# Fitting an antibody to the strands and loops of ThiS

How does an antibody grip a surface where charged and oily groups lie side by side? This site on the thiamine biosynthesis protein ThiS, from Gemmatimonadaceae, mixes arginines and acidic residues with hydrophobic side chains and exposed backbone. Covering it displaces water, so buried polar groups need new partners.

Target sequence: MSHADIRVFVNERGVSVPAGSTALAAVRALFPEDADGIEAGRLRLTDSRGLPTAADTPVSGGAIFRVVTARERLEDASA

Starting antibody Fv: VH: QVQLVQSGAEVKKPGSSVKVSCKASGGSFSDFFMHWVRQAPGQGLEWIGRISPLIDDTNYNQKFKGRATITADKSTSTAYMELSSLRSEDTAVYYCARVGDYPPASLAYWGQGTLVTVSS VL: QIQLTQSPSSLSASVGDRVTITCSASSSEGDLYWYQQKPGKAPKAWIYYTDKLESGVPSRFSGSGSGTDYTLTISSLQPEDFATYYCQQNRMYVPTFGGGTKVEIK

The two are predicted to dock like this:
């Protein structure tokens, strides 16, 4: 097994990914079509508070991500 | 198949507490958030809170903060919701619910409901 | 908390009628979800991502909307569509539900 797998959540579903994985890699592990949608700009990624999350963001244990459509209003960290 | 089976109906007096259980089978328990939703007779649905059993993280509807306690036991794949200081308006059917496998955004799996009646 | 207001609270219609139910959010939202509930049963997930039908949902159902205003439409009402329909938002995993619309068949 890899040295360290960590558990994160995408749309309320847990997934194990190797340490050093990106948020997009976690999405792809569970929902490959959604990962394609994020890369194509059809879908967006946020954290649990609705703040935008870059697809290449390294994950840490217990991180919670959402895949959302263009209809979702994203939160602004400065608000 | 994912199944959520809840504890049986309860009759309680005002001022007491109730603890409802929700046992999950047919899927990974700890990988999914478990939600609690209630419905008073003839009324709509009201979200109480949720737990991630994996990281023991909870979030509550502000209306129930201080009265509701949601816990999980991974060894028995069971979630619990305890509501304290019961009043007659807490009479409701209490449901546990979980998102579907895909699409994961809607609550696709529901327990059968537990009627809690609060009467003096 | 985001409030969802459904209208009408109830309606009666004939088999074959077009029925439209609305859900209005107190602030601009993202996607909306719909549930069907029959008496004595738990709710069933019905429409997700505003306009996508859950598996097994008949094609006479459709959803639409954006911003604050959303609809569920039944193009040709059938006897089995007697139920209460709830809208739901799930921003930041803090779901709230509309008050429900009861659909009765004449």
């Amino acid at each position: 097994m890899s040295h360290a797998d960590i558990r994160v959540f995408v749309n309320e579903r847990g997934v194990s990914v190797p340490a050093g994985s990106t948020a997009l890699a976690a999405v792809r592990a569970l929902f490959p079509e959604d990962a394609d949608g994020i890369e194509a700009g059809r879908l967006r990624l946020t954290d649990s508070r609705g703040l935008p999350t870059a697809a290449d963001t390294p994950v840490s244990g217990g991180a919670i991500f959402r895949v959302v459509t263009a209809r979702e209003r994203l939160e602004d960290a400065s608000a | 198949q994912v199944q959520l089976v809840q504890s049986g109906a309860e009759v309680k007096k005002p001022g007491s507490s109730v603890k409802v259980s929700c046992k999950a089978s047919g899927g990974s328990f700890s990988d999914f958030f478990m939600h609690w939703v209630r419905q008073a007779p003839g009324q709509g649905l009201e979200w109480i809170g949720r737990i991630s059993p994996l990281i023991d993280d909870t979030n509550y509807n502000q209306k129930f903060k201080g009265r509701a306690t949601i816990t999980a036991d991974k060894s028995t794949s069971t979630a619990y919701m305890e509501l304290s200081s019961l009043r007659s308006e807490d009479t409701a059917v209490y449901y546990c619910a979980r998102v579907g496998d895909y699409p994961p955004a809607s609550l696709a799996y529901w327990g059968q409901g537990t009627l809690v009646t609060v009467s003096s | 908390q985001i409030q969802l207001t459904q209208s009408p609270s109830s309606l009666s219609a004939s088999v074959g009628d077009r029925v439209t139910i609305t859900c209005s959010a107190s602030s601009s939202e993202g996607d909306l979800y719909w549930y069907q509930q029959k008496p004595g049963k738990a709710p069933k997930a019905w429409i997700y991502y505003t306009d996508k039908l859950e598996s097994g949902v008949p094609s006479r159902f459709s959803g639409s909307g954006s911003g604050t205003d959303y609809t569920l439409t039944i193009s040709s009402l059938q006897p089995e569509d007697f139920a209460t329909y709830y809208c739901q938002q799930n921003r930041m995993y803090v779901p709230t539900f509309g008050g429900g619309t009861k659909v009765e068949i004449k």

Numbering is sequential along each chain. Antibody residues are marked heavy-chain or light-chain, and all others belong to ThiS. The structures and binding effects described here are computed predictions rather than measurements.

## 1. Light-chain M92G

Does the M92G mutant bind at least as well as the starting antibody? Yes, it is predicted to roughly match it.

In CDR-L3, light-chain Met92 rests against Ser48, Arg49 and Glu75, whereas glycine only grazes the first two. Nearby contacts are traded: light-chain Asp31 gains Val68, while light-chain Arg91 loses its salt bridge to Glu72. The gains may offset the losses. The start remains the parent sequence, the best design so far on which each mutant is built.

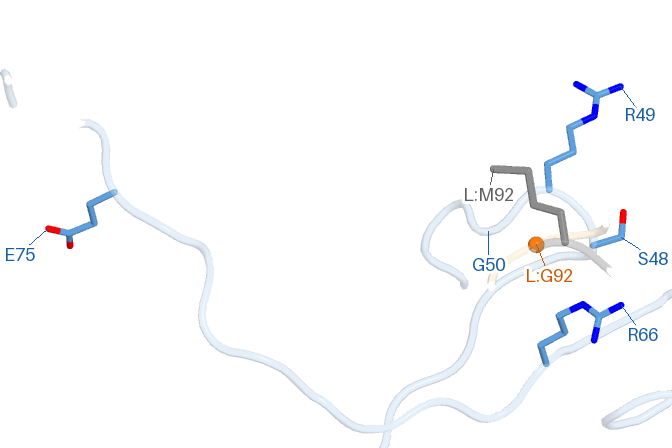
Light-chain M92G near Ser48, Arg49, Arg66 and Glu75, with the old side chain gray, the new residue orange and target residues blue. Only one of the repeated predictions is pictured each time, with dashes for its possible hydrogen bonds; the text goes by what most predictions agree on, which may be fewer bonds.

## 2. Light-chain N90Y

What would you expect N90Y to do to binding strength, if anything? Probably nothing, according to the prediction.

Light-chain Asn90, in CDR-L3, makes a backbone hydrogen bond to Arg66. The larger tyrosine instead lies against Arg66 and Glu12 and hydrogen-bonds to the latter. These contacts may only repay the cost of burying a bulky polar ring. The change is not kept.

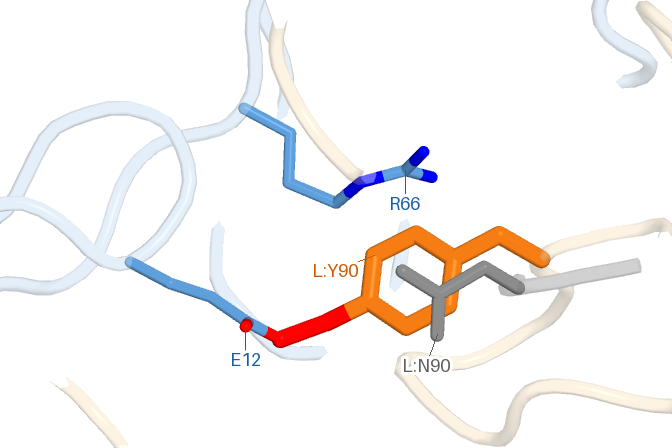
Light-chain N90Y with the target's Glu12 and Arg66.

## 3. Heavy-chain F32K

In which direction does binding move with F32K? Downward, in the prediction.

Heavy-chain Phe32, in CDR-H1, lies against Arg13. Aromatic rings suit arginine, whereas lysine brings a like charge. That is a plausible cause, but the mutant cannot be placed reliably on the target, so its contacts are unknown. Phenylalanine stays.

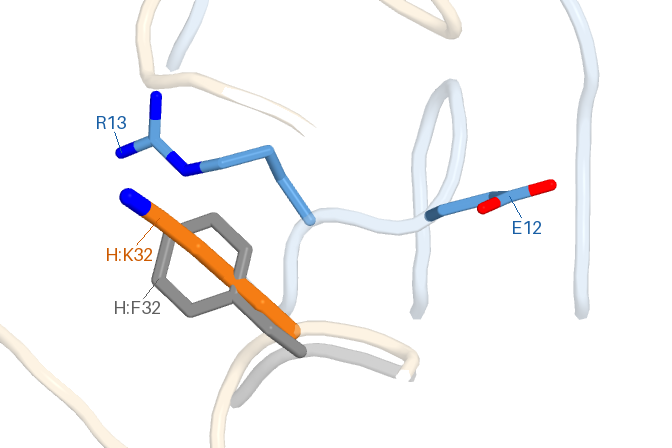
Heavy-chain F32K with the target's Glu12 and Arg13.

## 4. Heavy-chain P103G

Does P103G disrupt association with the target? No, it is predicted to promote association.

Heavy-chain Pro103, in CDR-H3, has no lasting contact with ThiS. Glycine makes backbone hydrogen bonds to Asn11 and Arg13, and the backbones of heavy-chain Gly100 and Tyr102 also engage Arg13. Removing the proline ring probably lets the loop settle around that arginine, outweighing the loss of heavy-chain Pro104's contacts with Asn11 and Phe31. This mutant becomes the parent sequence.

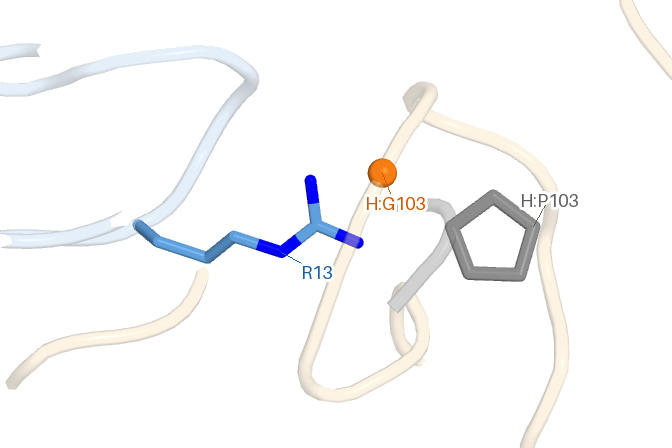
Heavy-chain P103G with the target's Arg13.

## 5. Light-chain S28D

How would you rate the effect of S28D on binding? Most likely harmful, the prediction says.

Light-chain Ser28, in CDR-L1, only brushes Arg73, and aspartate forms a salt bridge with Arg71. Elsewhere, light-chain Tyr49 gains contacts, but light-chain Arg91 approaches the like-charged Arg44 and heavy-chain Tyr102 leaves Phe31. The new ion pair may be worth less than this rearrangement costs. Serine stays.

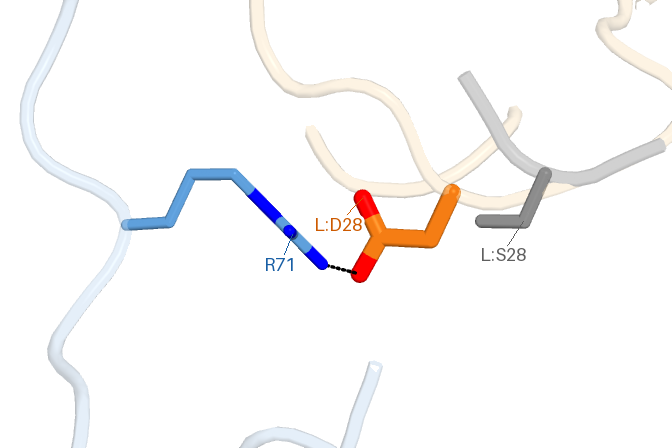
Light-chain S28D with the target's Arg71.

## 6. Heavy-chain D31T

Does D31T clear the bar set by the parent sequence? No, its predicted binding falls short.

Heavy-chain Asp31, in CDR-H1, forms a salt bridge with Arg7 and sits against Gly14, sharing a backbone hydrogen bond with it. Threonine retains only that backbone bond. Losing touch with Arg7 is a likely cause, and the change is dropped.

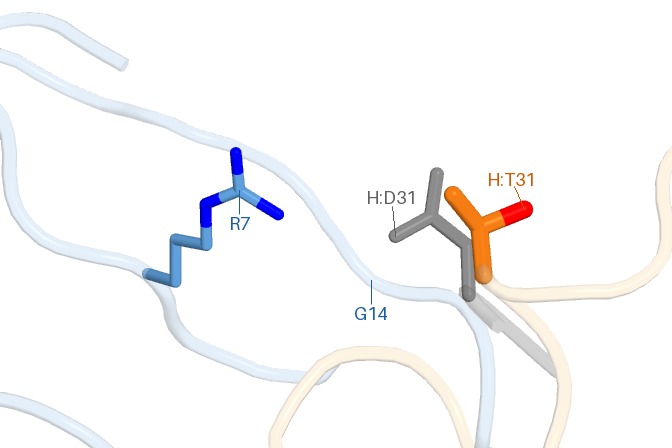
Heavy-chain D31T with the target's Arg7 and Gly14.

## 7. Light-chain N90Q

What should N90Q do to the strength of binding? It is expected to strengthen it.

Glutamine carries the same amide as light-chain Asn90, one carbon farther out. The backbone hydrogen bond to Arg66 gives way to a glancing contact, so the contacts do not explain the gain. The change joins the parent sequence.

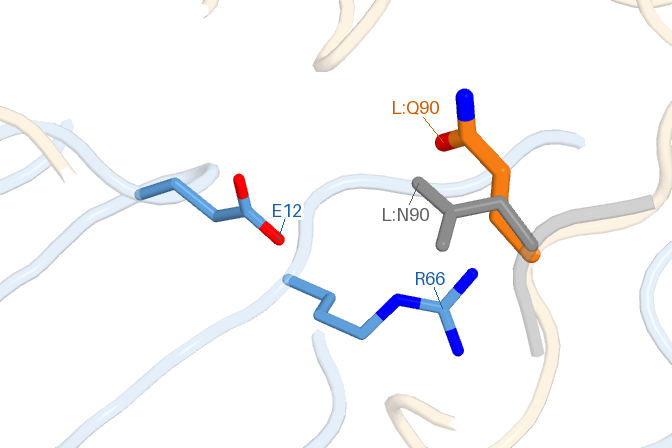
Light-chain N90Q with the target's Glu12 and Arg66.

## 8. Heavy-chain D31P, F32M and F33T

Which way does binding move with D31P, F32M and F33T together? Predicted binding moves steeply downward.

In the parent sequence, heavy-chain Asp31 pairs with Arg7, heavy-chain Phe32 meets Arg13, and heavy-chain Phe33 covers Phe9 and Glu12. This stretch also bonds to the backbones of Gly14 and Glu12. The mutant has no dependable modelled position. Proline cannot donate a backbone hydrogen bond and both aromatic rings are gone, but no single change can be blamed. None is kept.

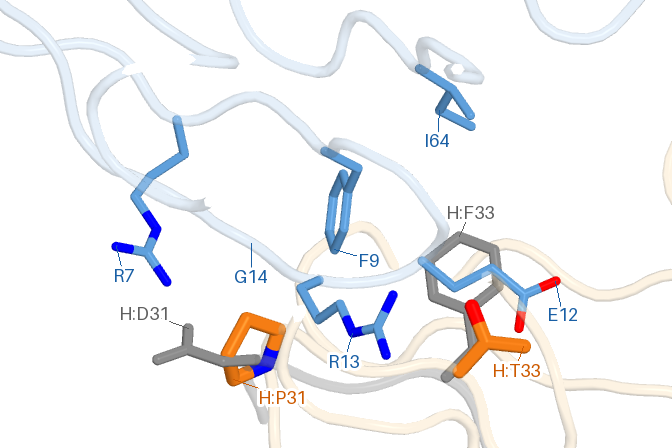
Heavy-chain D31P and F33T, laid onto the parent sequence's pose, near Arg7, Phe9, Glu12, Arg13, Gly14 and Ile64.

## 9. Heavy-chain V99R

Does V99R disrupt association? Yes, it is predicted to do so.

Heavy-chain Val99, in CDR-H3, nestles against Glu12 and Arg13. Arginine keeps both contacts and bonds to the backbone of Asn11. However, heavy-chain Gly100, Tyr102 and Gly103 lose their backbone bonds to Arg13, while only heavy-chain Asp101 gains one. The long, charged side chain seems to unsettle the loop. Valine stays.

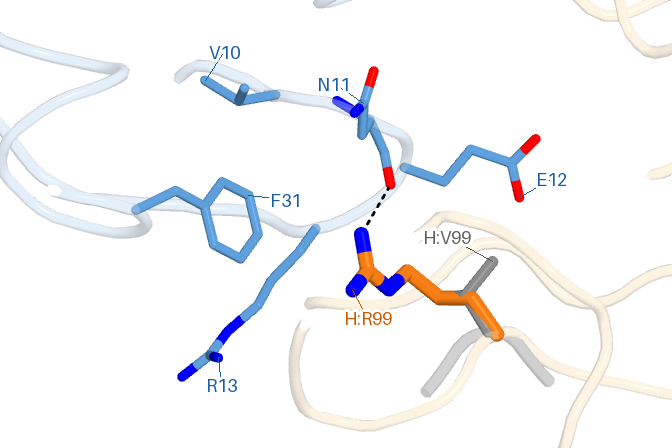
Heavy-chain V99R with the target's Asn11, Glu12, Arg13 and Phe31.

## 10. Heavy-chain S52V and light-chain P95R

How do S52V and P95R rate as a pair? Most likely beneficial, going by computed binding.

Heavy-chain Ser52, in CDR-H2, hardly reaches Phe9, while valine sets a hydrophobic surface against the ring. Light-chain Pro95, in CDR-L3, has no steady partner, while arginine forms a salt bridge with Glu12. Either or both could supply the gain, and both enter the parent sequence.

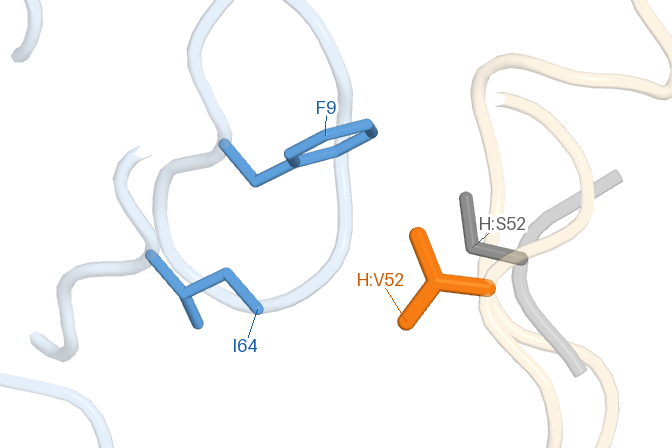
Heavy-chain S52V with the target's Phe9 and Ile64.

## 11. Light-chain M92G

Does M92G at least equal the present parent sequence? Yes, and it surpasses it in predicted binding.

Light-chain Met92 now leans on Arg49 and Glu75. Glycine gives these up and makes a backbone hydrogen bond to Arg66, while heavy-chain Ile55 gains contact with Gly62. The Arg66 bond is absent in mutant 1, which suggests that the intervening changes let the loop use glycine's flexibility. This time the change is carried forward.

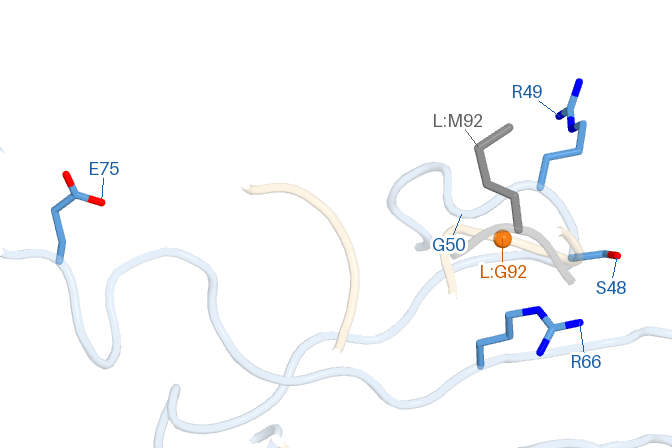
Light-chain M92G with the target's Ser48, Arg49, Arg66 and Glu75.

## 12. Heavy-chain D31L

What effect, if any, would you expect from D31L? Probably none, as modelled binding is about the same.

Leucine forfeits heavy-chain Asp31's salt bridge but presses against Arg7 and Gly14 and keeps the backbone bond. Unlike threonine, it still reaches Arg7, so nonpolar contact can apparently stand in for charge pairing. The parent sequence is unchanged.

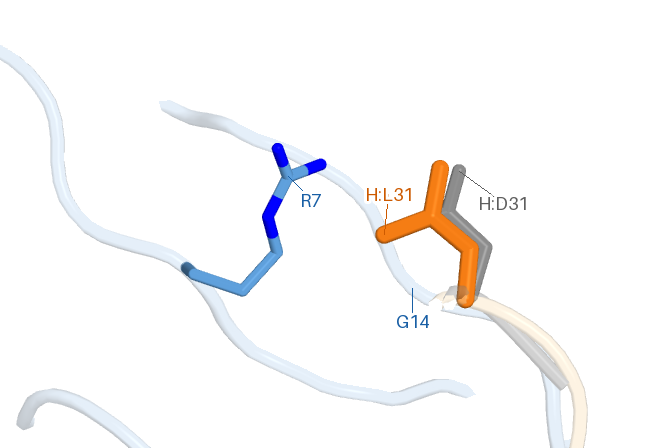
Heavy-chain D31L with the target's Arg7 and Gly14.

## 13. Heavy-chain D31N with light-chain Q90M and Y93D

Where does binding go with D31N, Q90M and Y93D? Upward, by prediction.

Heavy-chain Asn31 replaces the Arg7 salt bridge with a hydrogen bond and still holds Gly14. Light-chain Met90 loses the hydrogen bond that glutamine by now makes to Glu12, and only skims Arg66. Light-chain Asp93, in CDR-L3, keeps tyrosine's backbone bond to Ser48 and trades contact with Arg49 for a salt bridge to Arg66. That bridge is an appealing explanation, but it is not tested alone. All three changes pass into the parent sequence.

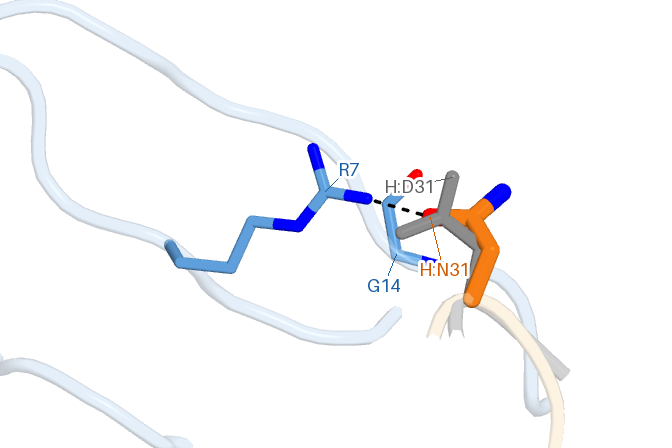
Heavy-chain D31N with the target's Arg7 and Gly14.

## 14. Heavy-chain G100Y

Does G100Y disturb association with ThiS? No, predicted association is essentially unaffected.

Heavy-chain Gly100, in CDR-H3, bonds to Arg13 through its backbone, and tyrosine does the same. The ring finds no target partner, which probably explains why it adds nothing. Glycine stays.

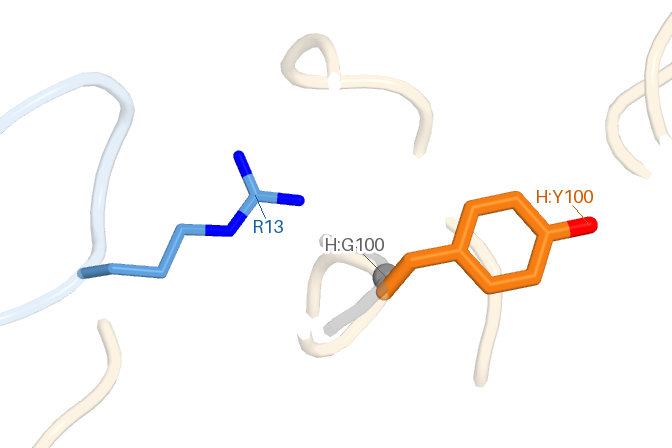
Heavy-chain G100Y with the target's Arg13.

## 15. Heavy-chain N31D, V99N and P104G

How would you rate N31D, V99N and P104G together? Most likely neutral for predicted binding.

Heavy-chain Asp31 restores the Arg7 salt bridge. Heavy-chain Asn99 bonds to the backbone of Glu12 but loses valine's contact with Arg13. Heavy-chain Gly104 just brushes Asn11, and backbone bonds to Arg13 disappear at heavy-chain positions 100, 102 and 104 as one appears at 101. Gains and losses may cancel, and none of the changes is kept.

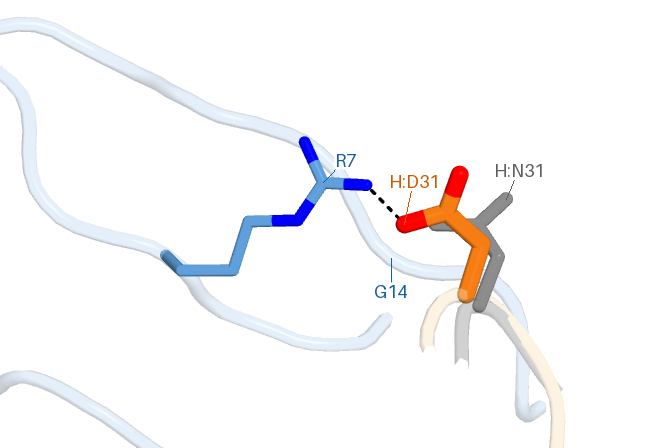
Heavy-chain N31D with the target's Arg7 and Gly14.

## What ThiS wants from a binder

Mutant 13 ranks best overall, with predicted binding far better than the start and a confidently modelled interface. It carries heavy-chain D31N, S52V and P103G, and light-chain N90M, M92G, Y93D and P95R.

Its sequence: VH: QVQLVQSGAEVKKPGSSVKVSCKASGGSFSNFFMHWVRQAPGQGLEWIGRIVPLIDDTNYNQKFKGRATITADKSTSTAYMELSSLRSEDTAVYYCARVGDYGPASLAYWGQGTLVTVSS VL: QIQLTQSPSSLSASVGDRVTITCSASSSEGDLYWYQQKPGKAPKAWIYYTDKLESGVPSRFSGSGSGTDYTLTISSLQPEDFATYYCQQMRGDVRTFGGGTKVEIK

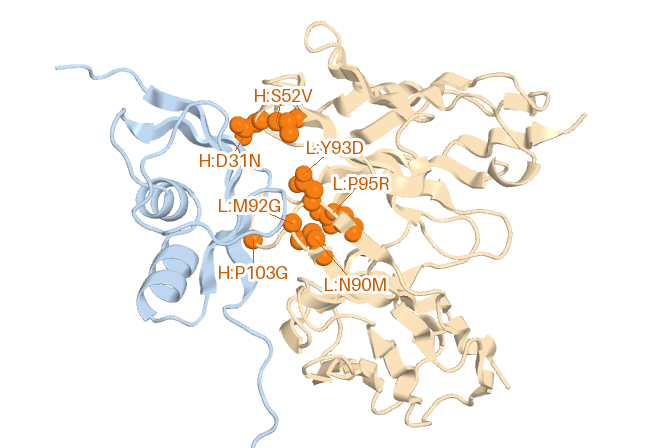
The final complex, with ThiS pale blue, the antibody pale orange and side chains that differ from the start as orange spheres.

In the heavy chain, the predictions favor aromatic rings at positions 32 and 33, against Arg13 and Phe9 respectively, with hydrophobic side chains at 52, 54 and 55 also surrounding Phe9. They favor a residue at 31 that reaches Arg7, charged or not, and keeps the backbone bond to Gly14. In CDR-H3, they prefer a compact residue at 99 and glycine at 103, with the loop's backbone gathered around Arg13.

In the light chain, the favored design pairs arginine at 95 with Glu12, which heavy-chain His35 also holds, and aspartate at 93 with Arg66, though neither change is tested alone. Glycine at 92 helps in the setting where its backbone reaches Arg66. Position 90 offers no simple contact rule.

The predictions disfavor lysine at heavy-chain 32 or arginine at heavy-chain 99, both beside Arg13, as well as losing contact with Arg7 or replacing heavy-chain 31 to 33 wholesale. They also caution against adding an outlying salt bridge at the expense of the fit elsewhere.